# A Minibinder on the Sheet and Helix of an MpsC Domain

A phenylalanine sits on a beta strand of the target, its ring two places along from a tyrosine's. Together they form an aromatic patch near a helix rich in leucine, isoleucine and valine. The target is the Na+-translocating membrane potential-generating system MpsC domain-containing protein from Methanobacterium paludis, and the binder is an 85-residue minibinder. Every structure and outcome here is a computational prediction, and none comes from an assay.

Target sequence: METDKPQDGTMNATGTNDANVDFDARKVKGIFADFDRAVKTIKKYLEAKKVPGEAYGFRDERNKMAQITVVLKNKDDFKTVEHEIREQLRMRRQQMTAYNVEIKLIFETNVGELISKEVLEFD

Starting binder: MEFLVRLFADYSSEELERLLRRLRRILRRVRREIAANGDPDAEFYPDPHFVGTSAGKSVFELPVRAYMLRQVIRALEYLLEKRAQ

Computed backbone of the complex, before any changes:
């Protein structure tokens, strides 16, 4: 039995603009290219400050999500670098949020917790 | 890579090999979980009356874990390879 869908005069097919969707997709790709550069900037910052650590970037363009994980060998260095790294990312986070791209910044001092709760402690 | 290599540089070769075997097992399990979560049928089986958030499921949790496992594994392999030279 086929049910006729009511003619939805209130559902406007022109409510989506394909040209605007394509433009937003191109801007999102550019934002992720800028994200990759931001990760490299954090790596250079850690090197310049001689802080033992590394920055890892993760991105999912399909779901508009990104994460930067900064792994530090010494937990005391967290206080040394956290504020400056957040400030270096401030403008980029604002740009990403404007296009509904979620970004997380995580600091970690134990690689085992990043990998698995079952991984042996590294001490 | 240099960071992770330095992080494990003081481990004995025996410790490196044990950790490597464990991490490889864990990585295989994580990859199977990722494949199970990426099943198109599982993604297209929402509650027909409600499509809620995937509470308890992080888009990045398993892929990040797999990536970091691969990086650590590569660092351990590098250390063992250098010691064999």
């Amino acid at each position: 039995m086929e049910t006729d869908k009511p003619q939805d005069g209130t559902m406007n097919a022109t409510g989506t603009n394909d040209a605007n969707v394509d433009f937003d997709a191109r801007k999102v790709k550019g934002i992720f290219a800028d994200f990759d550069r931001a990760v490299k900037t954090i790596k250079k910052y850690l090197e310049a400050k001689k802080v033992p650590g590394e920055a890892y970037g993760f991105r999912d363009e399909r779901n508009k999500m990104a994460q930067i994980t900064v792994v530090l060998k010494n937990k005391d260095d967290f206080k040394t670098v956290e504020h400056e790294i957040r400030e270096q990312l401030r403008m980029r986070r604002q740009q990403m949020t404007a296009y509904n791209v979620e970004i997380k910044l995580i600091f970690e001092t134990n690689v085992g917790e990043l990998i698995s709760k079952e991984v042996l402690e590294f001490d | 890579m240099e960071f992770l290599v330095r992080l494990f540089a003081d481990y004995s070769s025996e410790e490196l090999e044990r950790l490597l075997r464990r991490l490889r097992r864990i990585l295989r399990r994580v990859r199977r979980e990722i494949a199970a979560n990426g099943d198109p049928d599982a993604e297209f089986y929402p509650d027909p009356h409600f499509v809620g958030t995937s509470a308890g499921k992080s888009v990045f949790e398993l892929p990040v874990r797999a990536y970091m496992l691969r990086q650590v594994i590569r660092a351990l392999e590098y250390l063992l390879e250098k010691r064999a030279q």

Each candidate makes changes to the incumbent, the best binder so far, and is compared with it.

## The binder's first and third helices

What happens with Phe3 to Arg and Arg65 to Trp?

Result: The pair is predicted to be severely damaging. In the incumbent, Phe3 of helix 1 rests on the target's Pro52, Gly53, Glu54, Val71 and Lys73, while Arg65 of helix 3 lies against target Ile115 and Ser116 and hydrogen bonds to the Ile115 backbone. The candidate has no reliable placement. Losing either the flat ring or the flexible hydrogen bond donor could explain that.

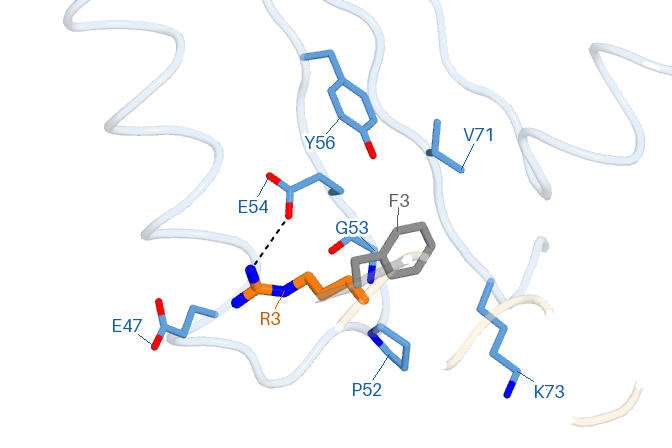
Phe3 to Arg near target Gly53, Glu54 and Val71, with the old side chain gray, the new one orange and target residues blue. Here and below, any dashes link polar atoms that lie close in one sampled model; the description keeps to bonds found in a majority of the models.

How do Phe8 to Leu and Val64 to Ile fare?

Result: This candidate is predicted to be damaging. Binder Val64 sits against the target's Phe58, the phenylalanine of the aromatic patch, and Phe8 has no lasting target contact. Both changes keep hydrophobic character, yet the docking becomes uncertain, and the contacts do not say why.

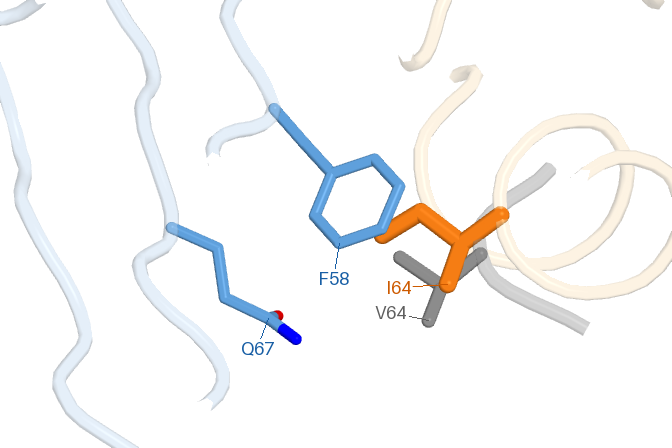
Val64 to Ile beside target Phe58 and Gln67.

What about Leu4 to Ser with Tyr11 to Phe?

Result: The changes are predicted to be highly damaging. Binder Leu4 only grazes target Tyr56 and Val111, and Tyr11, in a loop, makes no regular contact. No dependable complex emerges, perhaps because these side chains support the binder's own fold.

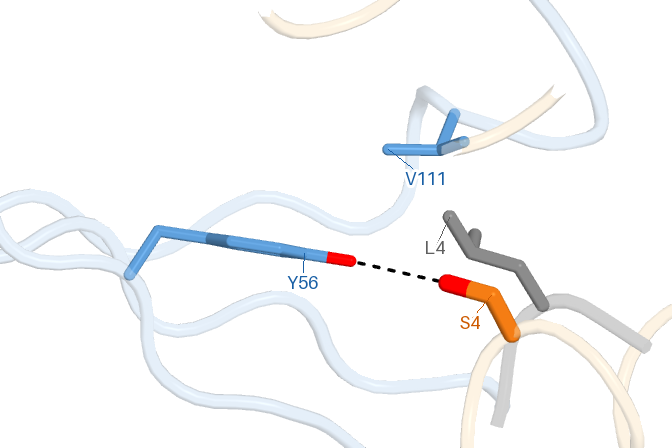
Leu4 to Ser near target Tyr56 and Val111.

How does the binder take Phe8 to Gln and Arg65 to Tyr?

Result: The combination is predicted to be severely damaging, and no convincing pose remains. Tyrosine, like tryptophan, may be a poor substitute for arginine's long reach to the target's Ile115 backbone. Polar glutamine could also unsettle helix 1 of the binder.

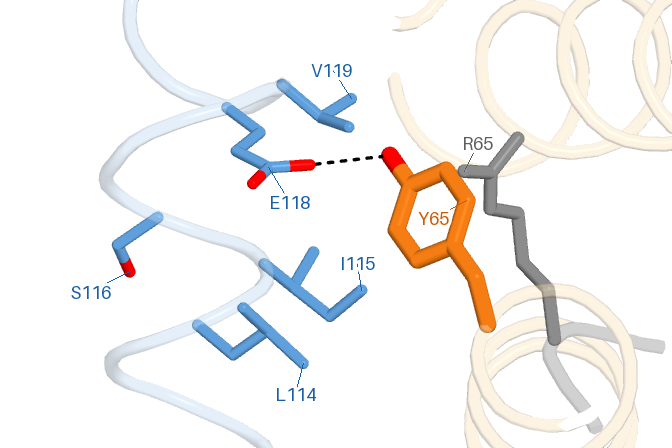
Arg65 to Tyr beside target Ile115, Ser116 and Glu118.

## Around the aromatic patch

What do Arg29 to Lys and Met68 to Phe do?

Result: Together they are predicted to be advantageous, and this candidate becomes the incumbent. Met68, on helix 3, touched target Tyr56 and Leu114. Phe68 keeps those and adds target Phe58 and Thr69, while Lys29, on helix 2, gives up arginine's salt bridge to target Glu118. The binder shifts, bringing its Leu23 onto target Ile115 and its Phe3 off target Lys73. A ring filling the space between sheet and helix is a plausible explanation, though neither change is tested alone.

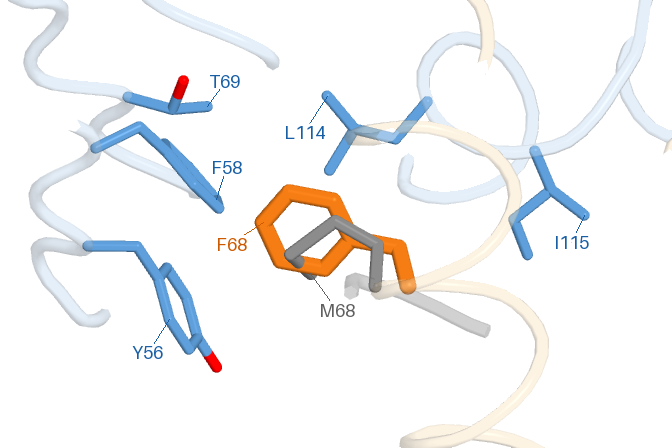
Met68 to Phe among target Tyr56, Phe58, Thr69 and Leu114.

Next, what comes of Phe3 to Ile and Ser54 to Gly?

Result: The pair is predicted to be strongly damaging, with the binder's position left unresolved. Its Ser54 is a loop residue without a lasting contact, whereas Phe3 covers target Pro52, Gly53, Glu54 and Val71. Branched isoleucine may not lie over a glycine as a flat ring can.

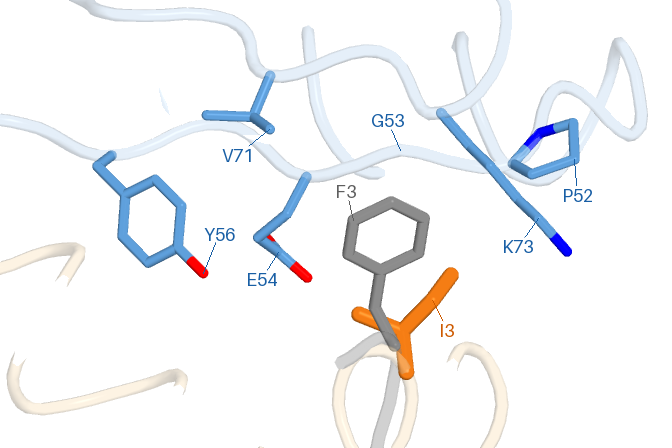
Phe3 to Ile near target Pro52, Gly53, Glu54 and Val71.

Do Phe50 to Met and Lys57 to Arg matter?

Result: They are predicted to be damaging. Neither binder position holds a consistent target contact, before or after. The pose moves nonetheless, and binder Phe60 loses target Arg59, Asp60 and Ala66. The effect appears indirect, possibly through packing between the binder's second strand and third helix.

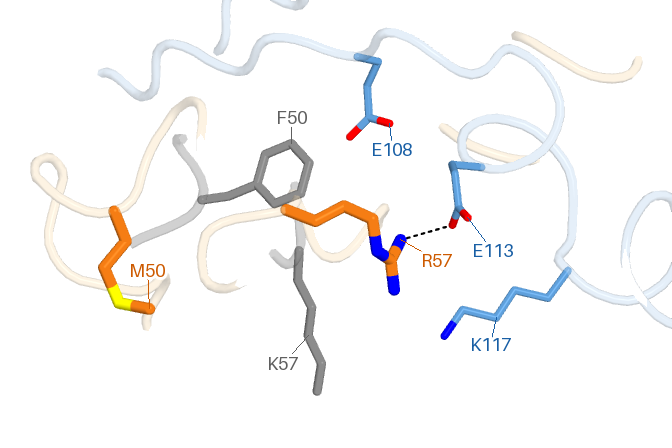
Phe50 to Met and Lys57 to Arg, with the old binder laid onto the new pose and target Glu108, Glu113 and Lys117 drawn.

What follows from Leu7 to Phe and Phe68 to Trp?

Result: This candidate is predicted to be very damaging and cannot be placed with confidence. Binder Leu7 had rested on target Lys73 and Val111, and Phe68 between the aromatic patch and target Leu114. Both replacements are bulkier, so crowding is a reasonable guess.

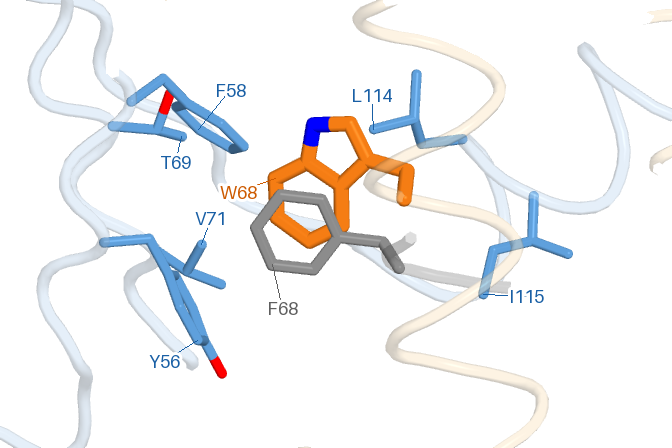
Phe68 to Trp among target Tyr56, Phe58, Thr69 and Leu114.

And Leu19 to Trp with Phe68 to Leu?

Result: These changes are predicted to be damaging. In a shifted pose, binder Trp19 leans on target Val119, where leucine had only brushed target Phe122. Binder Leu68 keeps target Tyr56 but loses Phe58, Thr69 and Leu114, suggesting that it is too small to span the pocket.

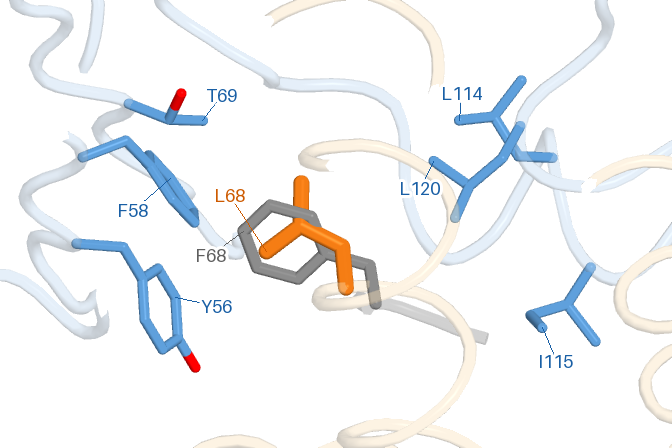
Phe68 to Leu among target Tyr56, Phe58, Thr69 and Leu114.

How do Phe60 to Met and Phe68 to Trp turn out?

Result: The pairing is predicted to be severely damaging, leaving no trustworthy binding mode. Binder Phe60 had spread across target Phe58, Arg59, Asp60, Met65, Ala66 and Gln67, a surface that slender methionine may cover poorly. Trp68 is again suspect, but again has company.

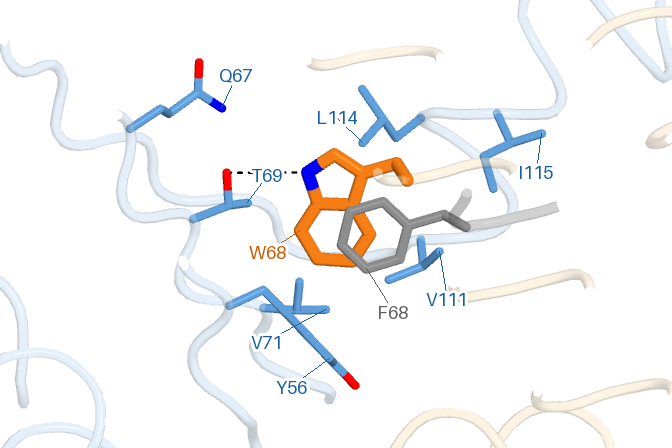
Phe68 to Trp near target Tyr56, Thr69, Leu114 and Ile115.

## The target's sheet and neighboring helix

What is the effect of Pro48 to Gly and Ser54 to Gly?

Result: The pair is predicted to be strongly advantageous, and both changes pass into the new incumbent. Pro48, in the binder's second strand, had no stable target contact, but Gly48 forms a backbone-to-backbone hydrogen bond with target Arg59. Binder Gly54 just brushes target Asn63, and as the pose shifts, binder Val72 eases off target Ile115.

Proline has no amide hydrogen and restricts the backbone, so replacing it may let the strands pair. The loop glycine could contribute too, and its presence here makes Ile3 the likelier cause of the earlier setback.

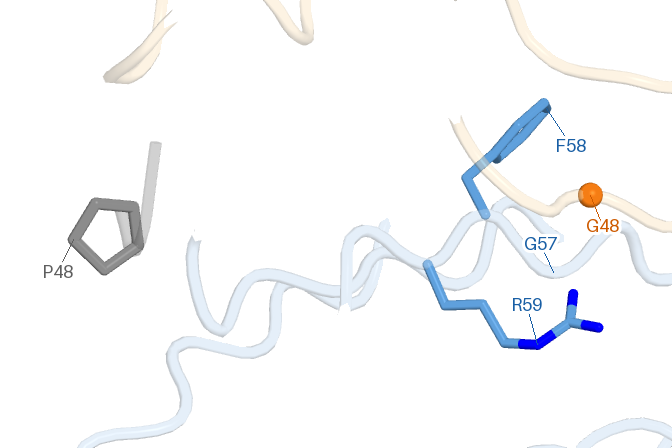
Pro48 to Gly beside target Gly57, Phe58 and Arg59, with the old binder laid onto the new pose.

What happens with Tyr67 to Phe and Val72 to Gln?

Result: This combination is predicted to be highly damaging. Binder Phe67 keeps tyrosine's contacts with target Tyr56 and Phe58. Val72 had lightly touched target Val111 and Ile115, whereas Gln72 grazes target Asn110. The binder moves, its Leu7 meeting Asn110, its Arg65 and Leu69 leaving Ile115, and its Phe68 leaving target Leu114. A polar amide may sit badly against this hydrophobic helix face.

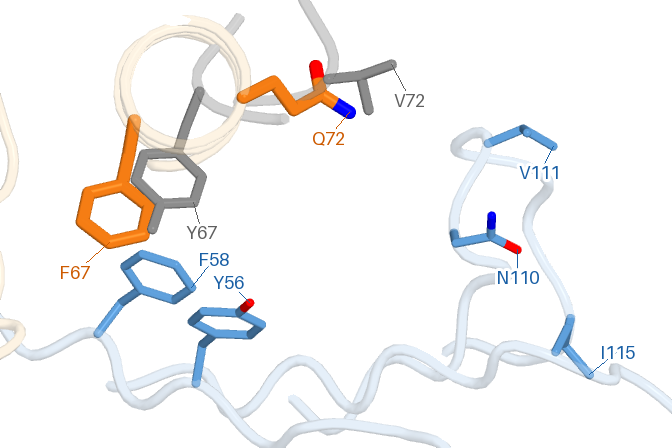
Tyr67 to Phe and Val72 to Gln near target Tyr56, Phe58, Asn110 and Ile115.

How do Lys57 to Arg and Val64 to Ile fare together?

Result: They are predicted to be tolerated, with about the same standing as the incumbent, which stays. Binder position 57 still has no lasting contact, and Ile64 keeps target Phe58 while adding Gln67. This casts suspicion on their earlier partners, Met50 and Leu8, although the incumbent has changed since.

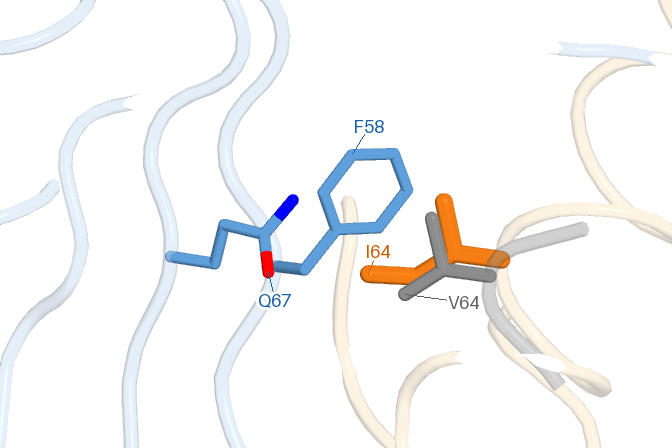
Val64 to Ile beside target Phe58 and Gln67.

What about His49 to Thr with Tyr67 to Phe?

Result: The pair is predicted to be essentially neutral and is not kept. Binder His49 lies against target Arg59, which threonine only skims. Phe67 still meets target Tyr56 and Phe58, so the hydroxyl seems dispensable, pointing to Gln72 as the earlier problem.

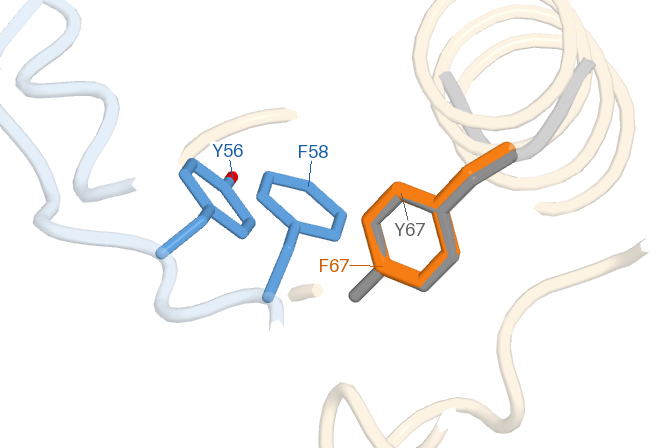
Tyr67 to Phe against target Tyr56 and Phe58.

What comes of His49 to Asp and Phe68 to Tyr?

Result: The changes are predicted to be severely damaging, and the docking is no longer dependable. Aspartate might look a natural partner for target Arg59, but it gives up histidine's ring and could disturb the binder's strand. Tyr68 may also push a hydroxyl into the mostly hydrophobic pocket by target Leu114.

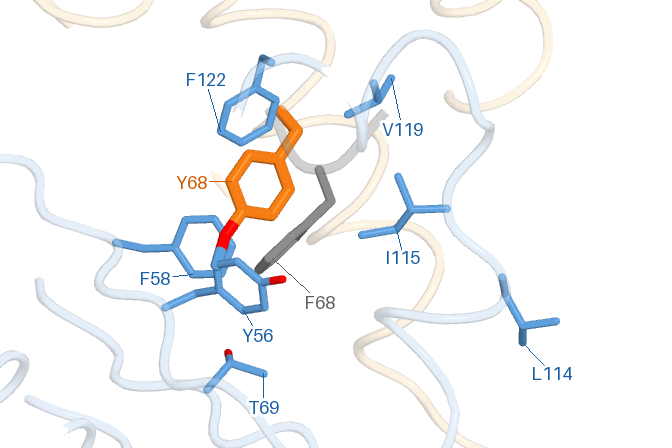
Phe68 to Tyr among target Tyr56, Phe58, Leu114 and Ile115.

How does the binder take Phe3 to Leu and Lys57 to Met?

Result: This candidate is predicted to be strongly damaging, with no clear pose. Binder Lys57 has no regular target contact, while Phe3 covers target Gly53, Glu54 and Val71. Leucine, like isoleucine and arginine, lacks the ring that this spot may need.

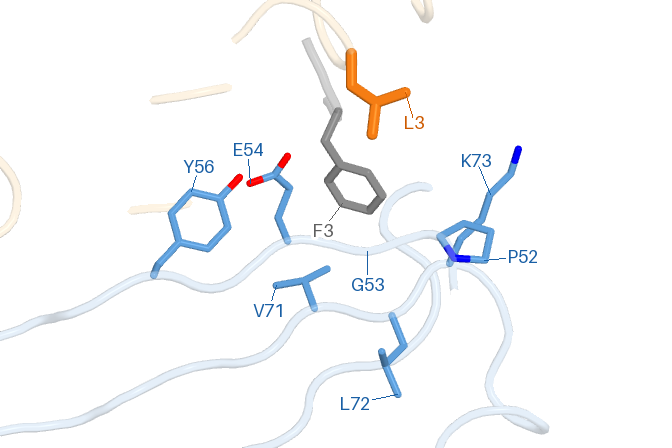
Phe3 to Leu near target Gly53, Glu54 and Val71.

## The whole interface

The best design carries Arg29 to Lys, Pro48 to Gly, Ser54 to Gly and Met68 to Phe. It is predicted to be far better than the start, with a confidently modelled interface.

Final binder: MEFLVRLFADYSSEELERLLRRLRRILRKVRREIAANGDPDAEFYPDGHFVGTGAGKSVFELPVRAYFLRQVIRALEYLLEKRAQ

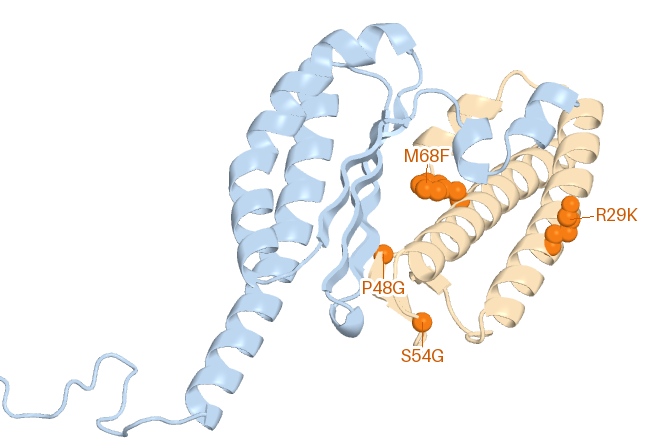
The final complex, with the target pale blue, the binder pale orange and side chains that differ from the start as orange spheres.

The predictions favor a binder that surrounds target Phe58 with hydrophobic side chains: Phe44, Phe60, Phe68, valine or isoleucine at 64, and tyrosine or phenylalanine at 67. They also favor a strand whose backbone can hydrogen bond to target Arg59, as Gly48 and Phe50 do. Binder Phe3 covers target Gly53 and Val71, while Leu23, Arg65 and Leu69 gather on target Ile115.

Because changes come in pairs, the cautions are inferences. The predictions lean against proline at binder position 48, aspartate at 49, glutamine at 72, aromatic rings at 65, and losing the ring at 3 or 60. At 68 they favor phenylalanine, with methionine, leucine, tyrosine and tryptophan all appearing in designs that fare worse.